A glycine, offering its backbone with no side chain in the way, lies at one edge of a largely helical binding site on the HMA domain-containing protein of a Poribacteria bacterium. The binder is a nanobody, numbered sequentially along its chain rather than by an antibody convention. All structures and binding effects described here are inferred by computation, not observed.

Target sequence: MAMLKKAKIKIDGMTCQHCVKTVTDVMMGIDGVSQVKVNLKKGEARLKFERDLLDLELLETAIVTAGFEFVSLK

Starting nanobody: QVQLQESGGGLVQTGGSLRLSCKASGRIDGDYVTAWSRQAPGKQREFVASISQSDGKTYYSGSVKGRFTVSRDNAKETVYLQMNDLKPEDSAVYYCAAVVYEYIGGRLRITGYWGRGTQVTVSS

Computed backbone of the complex, before any changes:
Amino acid sequence: MAMLKKAKIKIDGMTCQHCVKTVTDVMMGIDGVSQVKVNLKKGEARLKFERDLLDLELLETAIVTAGFEFVSLK
Amino acid sequence: QVQLQESGGGLVQTGGSLRLSCKASGRIDGDYVTAWSRQAPGKQREFVASISQSDGKTYYSGSVKGRFTVSRDNAKETVYLQMNDLKPEDSAVYYCAAVVYEYIGGRLRITGYWGRGTQVTVSS
């Protein structure tokens, strides 16, 4: 079943590799997210996810409550 | 198991204030955050504010910072959203959620429980 989607999230406030690990752990901890790659220089996280399973509001909330700014999702 | 109920919505004029409440009816074990989000007709649901139950740390979206205050009353297991200087752009259904964090075998698991929403309408 080809229900897997990709997205790119612009996240402000990531300043070090501990931030990368935190964002990765948070996003991977949410149902439907299967892969996360973080680019610290660009302030972006790329994710693979199941569209019908992923709760985008939970994802945004988890990132913000970890102390980062959720700027956009593409 | 966990049920959240929002209350306090209504109609107010521009510049007015409202206080929303969020009560959890079930027991929430572990570390969690209570969050507010909102959705206006034809728009995507967006984060508004949150408060951590473990340390009381708060976060706000840029659009509400300085106007909204999230707080909690642990004795009543209630989280409040005080909304001041309301604008027509704040009109939306407001939802609260409990976002529960668990470490299972050293791996983080995040689960969300959402309320049914309460309508806020700000007239010009």
């Amino acid at each position: 079943m080809a229900m897997l989607k990709k997205a790119k999230i612009k996240i402000d406030g990531m300043t070090c590799q501990h931030c990368v690990k935190t964002v990765t752990d948070v996003m991977m901890g949410i149902d439907g997210v299967s892969q996360v790659k973080v680019n610290l220089k660009k302030g972006e996280a790329r994710l693979k996810f199941e569209r019908d399973l992923l709760d985008l509001e939970l994802l945004e909330t988890a990132i913000v409550t970890a102390g980062f700014e959720f700027v956009s999702l593409k | 198991q966990v049920q959240l109920q929002e209350s306090g919505g209504g109609l107010v004029q521009t510049g007015g204030s409202l206080r929303l409440s969020c009560k959890a009816s079930g027991r929430i074990d572990g570390d969690y955050v209570t969050a507010w989000s909102r959705q206006a007709p034809g728009k995507q649901r967006e984060f508004v504010a949150s408060i951590s139950q473990s340390d009381g740390k708060t976060y706000y979206s840029g659009s509400v910072k300085g106007r909204f205050t999230v707080s909690r009353d642990n004795a009543k297991e209630t989280v409040y959203l005080q909304m001041n200087d309301l604008k027509p752009e704040d009109s939306a259904v407001y939802y609260c959620a409990a976002v529960v964090y668990e470490y299972i075998g050293g791996r983080l698991r995040i689960t969300g429980y959402w309320g049914r929403g309460t309508q806020v309408t700000v007239s010009s």

That glycine is the target's G29, which forms a backbone-to-backbone hydrogen bond with the nanobody's I110. Nearby, the target presents nonpolar V26, I30 and L58 to CDR3, while its T61, V64 and T65 meet CDR1, CDR2 and the framework. Each design is made from, and compared with, the best so far, called the reference.

With V99M and G112W in CDR3, the design ranks far worse. Originally V99 packs on the target's L58 and G112 grazes it, but the variant has no reliable pose. Two larger side chains may crowd this spot, though their effects cannot be separated.

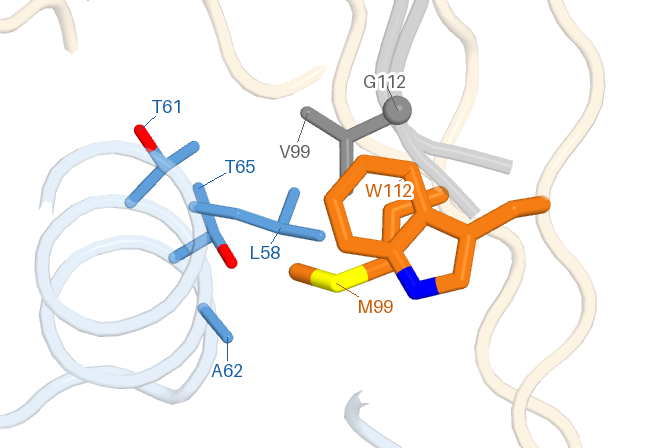
V99M and G112W near target L58, T61, A62 and T65, with old side chains gray, new ones orange and target residues blue. Here and below, any dashes link polar atoms that lie close in one sampled model; the text follows the consensus of the predictions, so the two can differ.

L108S, also in CDR3, ranks far worse. Leucine rests against the target's V26, whereas serine only brushes D25 and G29. Nanobody V99 gains target T61, but F47 and Y59 lose some of their packing. A small polar side chain is probably poor cover for this nonpolar patch.

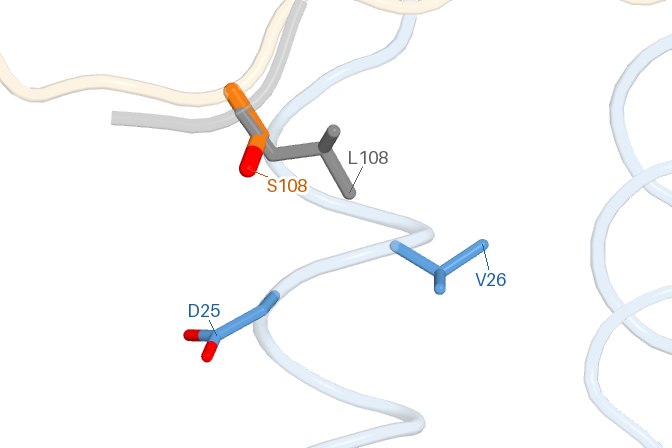
L108S beside target D25 and V26.

The CDR1 change A35Q ranks worse. Alanine scarcely reaches the target's T61, while glutamine packs on T65. Nanobody V99 gains contacts too, but F47 leaves target E60 and T61, and Y59 leaves V64. The longer side chain may gain its contact at the expense of these aromatics.

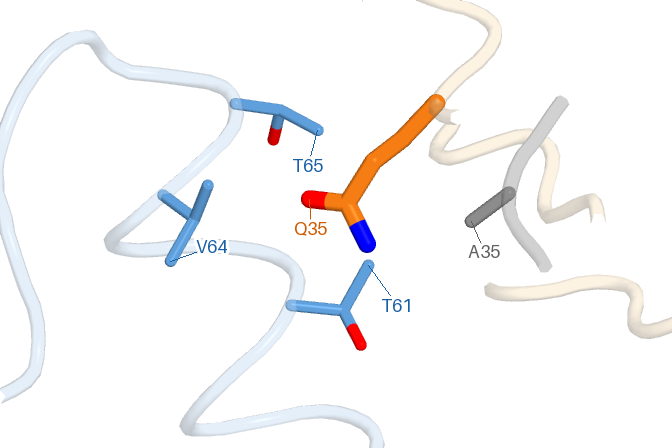
A35Q with target T61, V64 and T65.

Combining Y59I in CDR2 with I110W in CDR3 gives a design that ranks far worse. In the reference, Y59 covers the target's V64, T65 and G67, and I110 sits against V26, I30 and L58. No dependable pose remains, and either the lost ring or the added bulk could be responsible.

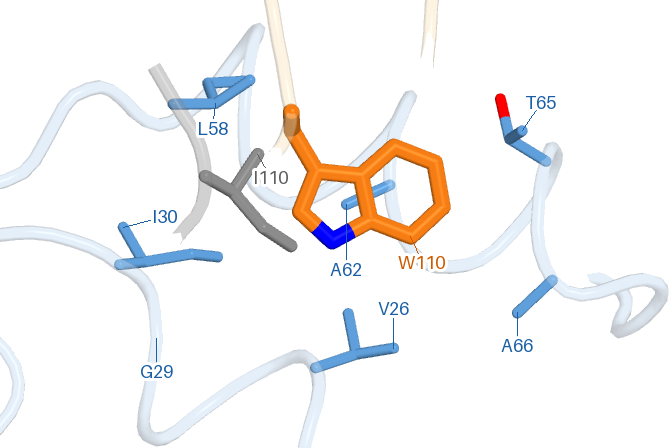
I110W among target V26, G29, I30, L58, A62, T65 and A66.

S52V and Q53E, neighbors in CDR2, rank better together and are carried into a new reference. Neither original residue has a steady target contact. V52 now lightly touches the target's T65, E53 stays clear, and nanobody Y101 loses its hydrogen bond to T65. These contacts do not explain the gain, and neither change can be credited alone.

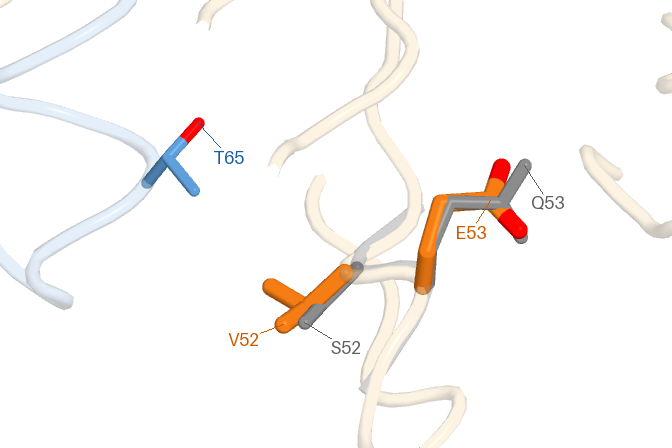
S52V and Q53E near target T65.

The pair Y59V and I110V ranks worse. Valine at 59 barely reaches the target's V64, giving up the tyrosine's packing and its hydrogen bond to the T65 backbone. Valine at 110 keeps the backbone bond to target G29 but loses L58. Nanobody V99 and Y101 gain contacts while F47 loses some, and the shorter side chains seem to fill the interface less well.

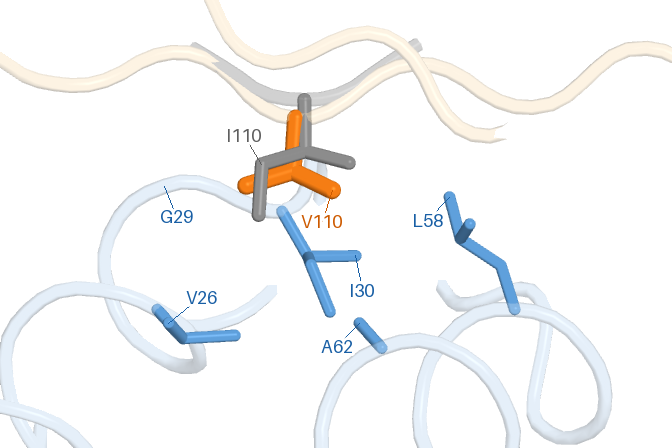
I110V with target V26, G29, I30, L58 and A62.

Y101F, which removes a hydroxyl from CDR3, ranks worse. The tyrosine only skims the target's A62 and T65, while phenylalanine packs on A62, and nanobody I110 adds packing on G29. The contacts give no clear reason for the decline, although the hydroxyl may be useful near polar T65.

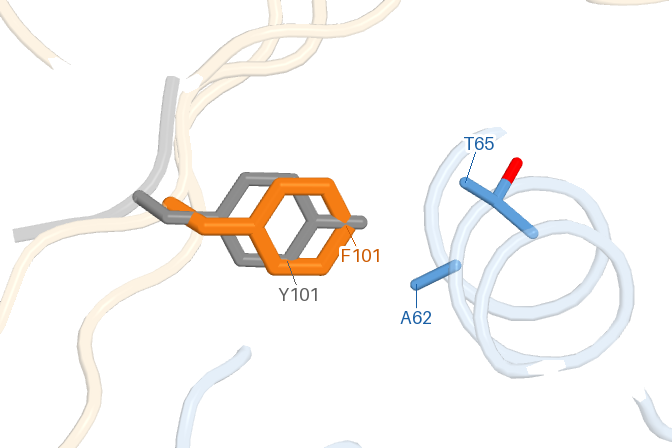
Y101F beside target A62 and T65.

When V52E accompanies L108W, the design ranks far worse. Position 52 loses its light touch on the target's T65, and tryptophan packs on D25 in place of leucine's V26. Nanobody Y101 gains hydrogen bonds, but F47 and Y59 lose packing. The new charge or the large ring could be at fault.

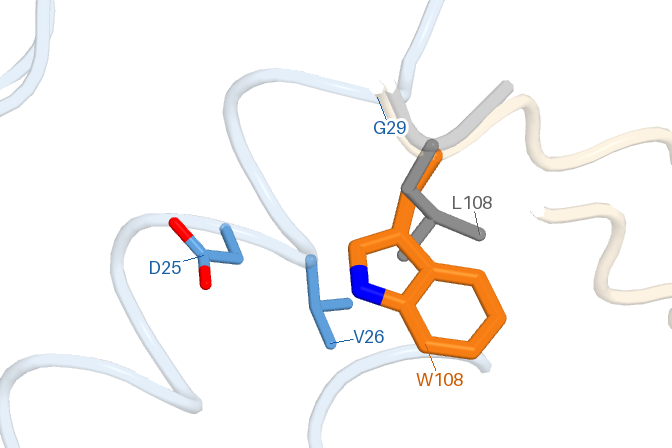
L108W with target D25, V26 and G29.

G112D on its own ranks far worse. The glycine lies just within reach of the target's L58, and with aspartate there is no credible pose. There may be little room for a side chain here, and a carboxylate would also be unwelcome near nonpolar L58 and acidic D55.

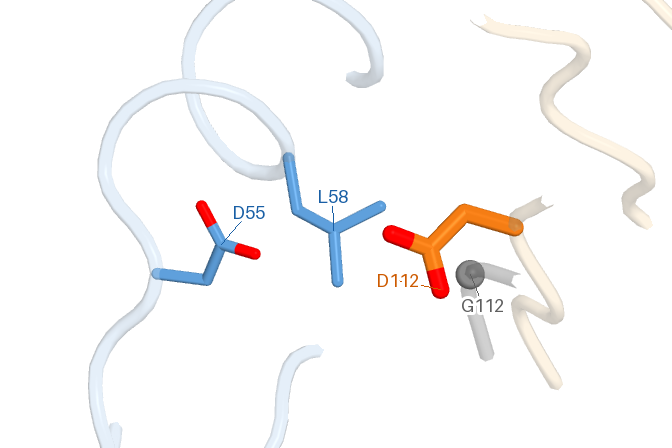
G112D near target D55 and L58.

Y59L, paired with R107H in CDR3, ranks far worse. Leucine retains only a faint contact with the target's V64, and histidine loses the arginine's marginal contact with M28. The pose shifts, and nanobody F47 comes away from target E60 and T61. Losing the tyrosine is a plausible cause, but it is not isolated here.

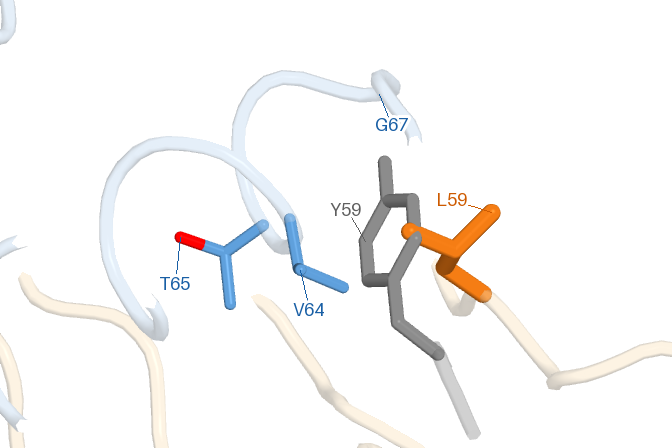
Y59L facing target V64, T65 and G67.

The design carrying L108N ranks far worse. Asparagine abandons the target's V26 and merely grazes G29, although nanobody I110 gains packing on that glycine. Since asparagine is close to leucine in size, this result and the serine's suggest that polarity is the difficulty.

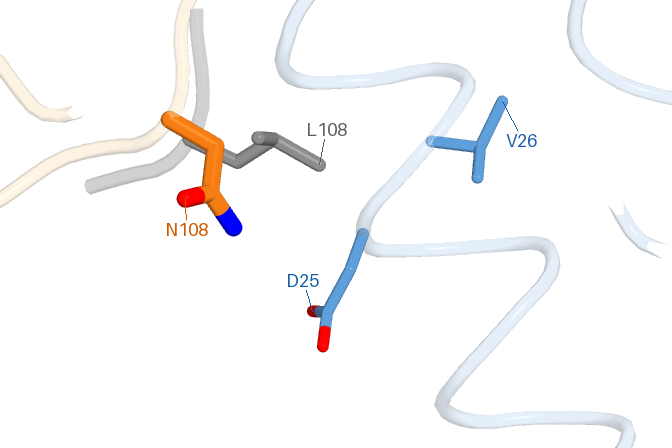
L108N beside target D25 and V26.

L108P ranks better and becomes part of the reference. Proline packs on the target's D25 rather than V26, so the leucine's contact is not indispensable. The ring is compact and nonpolar, and it restricts the backbone, which may hold CDR3 in a shape suited to the site.

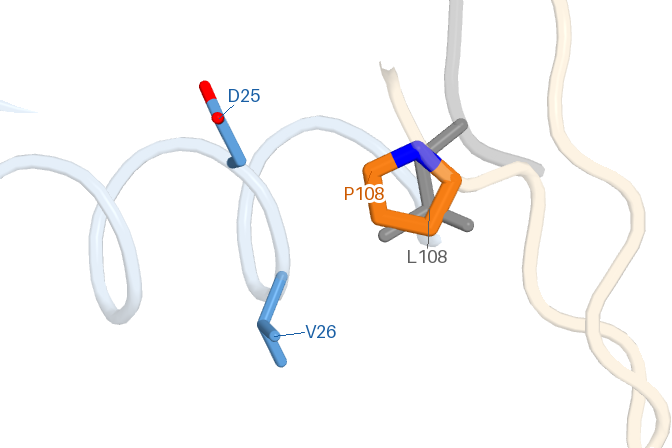
L108P beside target D25 and V26.

Introducing V33I in CDR1 along with I110L yields a design that ranks far worse. In the reference, V33 packs on the target's T65 and I110 on V26, I30 and L58. The variant cannot be placed with confidence. Both changes preserve nonpolar character, so at least one position appears sensitive to shape.

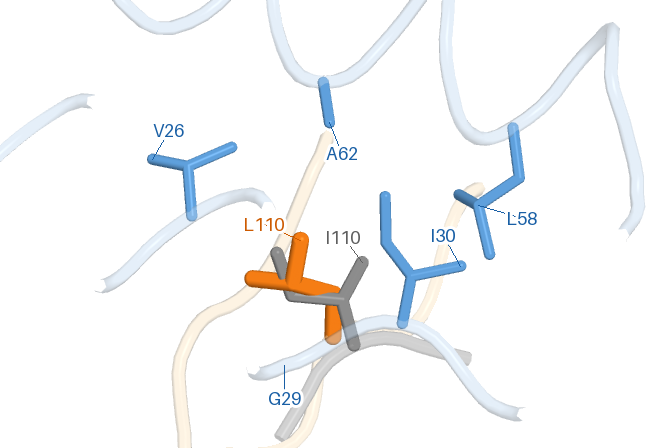
I110L among target V26, G29, I30, L58 and A62.

R109F and I110L, adjacent in CDR3, also rank far worse. R109 formed a salt bridge with the target's D31 at the start, but by now only brushes G29. Again no trustworthy pose emerges. The shared I110L casts suspicion on leucine's different branching, without establishing it as the cause.

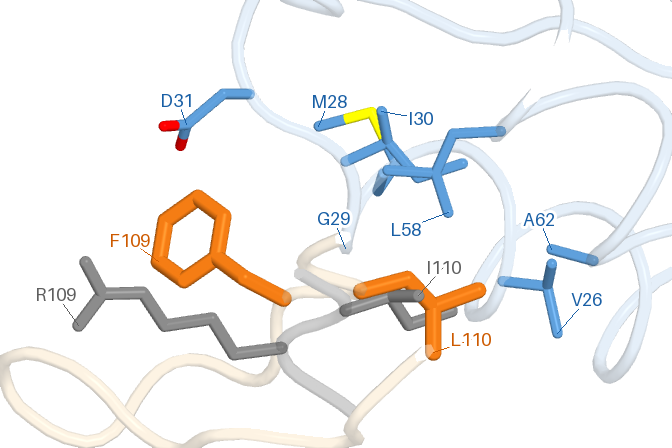
I110L and R109F, laid onto the earlier design's pose, with target V26, M28, G29, I30, D31, L58 and A62.

Made alone, Y59V ranks worse. Tyrosine packs on the target's T65 and G67 in this reference, whereas valine hardly touches V64 and T65. The long aromatic side chain probably supplies a reach that valine lacks, consistent with the designs containing isoleucine or leucine here.

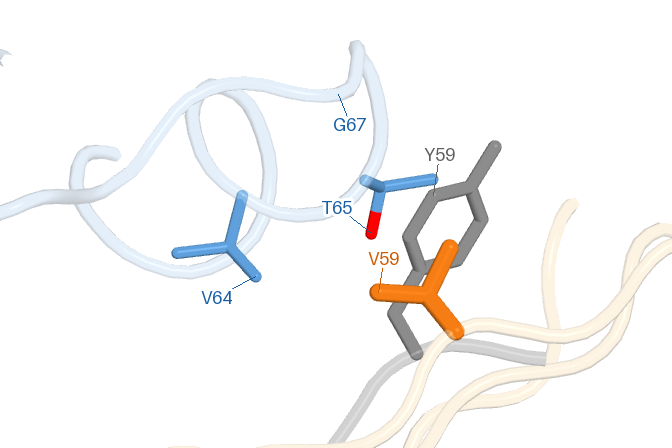
Y59V facing target V64, T65 and G67.

With T34D in CDR1 and E102R in CDR3, the design ranks better, and both changes join the reference. Neither position contacts the target steadily, before or after. An effect on loop conformation or charge distribution is possible, but the contacts offer no explanation, and the individual contributions are unknown.

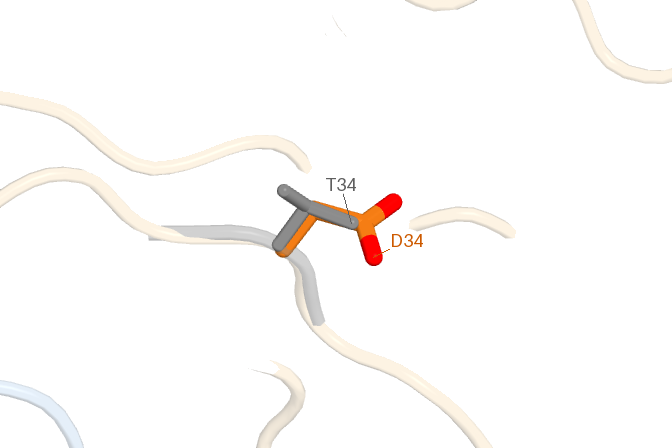
T34D, with no target residue close enough to be drawn.

P108G together with R109D ranks far worse. The reference has proline against the target's D25 and arginine just touching G29, while the variant has no convincing pose. Glycine may loosen the loop, and aspartate may be repelled by the target's D25 and D31.

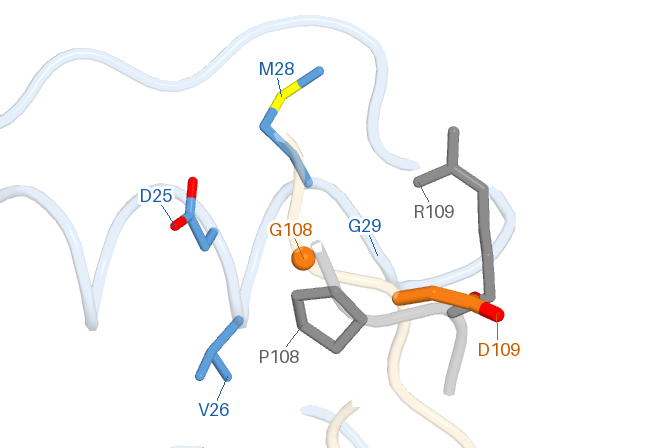
P108G and R109D with target D25, V26, M28 and G29.

For R109F with G112F, the design ranks far worse. The original residues only skirt the target's G29 and L58, respectively, yet no reliable pose survives their replacement. Crowding at 112 would agree with the tryptophan and aspartate results, though R109F may contribute.

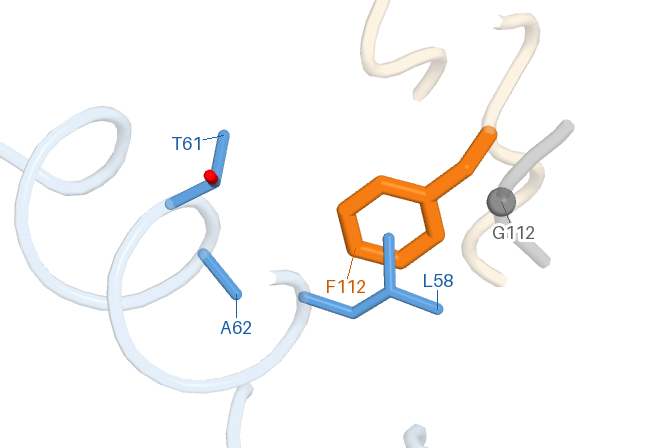
G112F near target L58, T61 and A62.

The single change I110V ranks worse. Both residues make the backbone bond to the target's G29 and pack on I30, but valine exchanges V26 for G29 and L58. Being one carbon smaller, it probably fills this nonpolar hollow less completely.

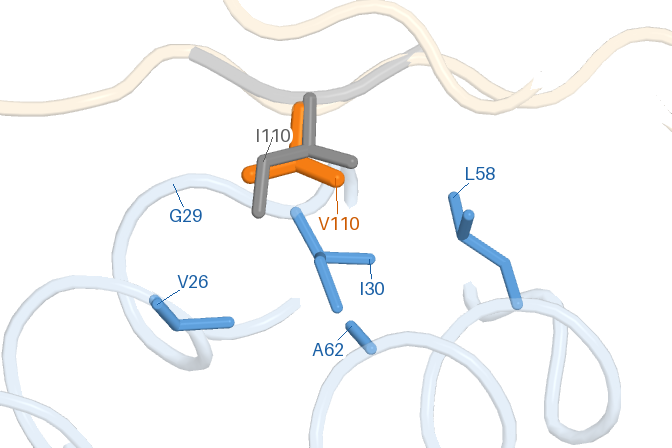
I110V among target V26, G29, I30, L58 and A62.

The best design overall carries T34D, S52V, Q53E, E102R and L108P. It ranks far better than the starting nanobody, and its predicted interface is confident.

Final nanobody: QVQLQESGGGLVQTGGSLRLSCKASGRIDGDYVDAWSRQAPGKQREFVASIVESDGKTYYSGSVKGRFTVSRDNAKETVYLQMNDLKPEDSAVYYCAAVVYRYIGGRPRITGYWGRGTQVTVSS

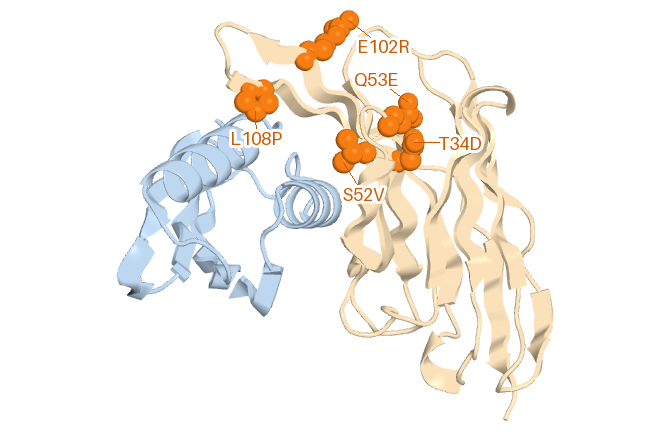
The whole final complex, with the target pale blue, the nanobody pale orange and side chains that differ from the start as orange spheres.

The predictions favor a binder that fits closely at both ends of the site. At one end, isoleucine at 110 packs on the target's V26 and I30 while its backbone bonds to G29. Position 108 does best with a modestly sized nonpolar residue, preferably proline against target D25. At the other end, tyrosine at 59 covers target V64 and T65 and bonds to the T65 backbone, with nanobody V33 and S50 also meeting that threonine.

Across the rest of the modelled interface, nanobody V99 meets target L58, F47 lies over E60, T61 and V64, and W114 bonds to D55. Nanobody S37, R45, F47 and W114 all engage target E57. None of these nanobody residues is varied alone, so their importance is inferred from the structure.

The predictions also favor retaining alanine at 35, tyrosine at 101 and glycine at 112. They argue against small polar residues at 108, aliphatic replacements at 59, a shorter side chain at 110 and added bulk or negative charge at 112. Positions with little or no target contact remain worth exploring, since the pairs at 52 and 53 and at 34 and 102 both improve the computed ranking.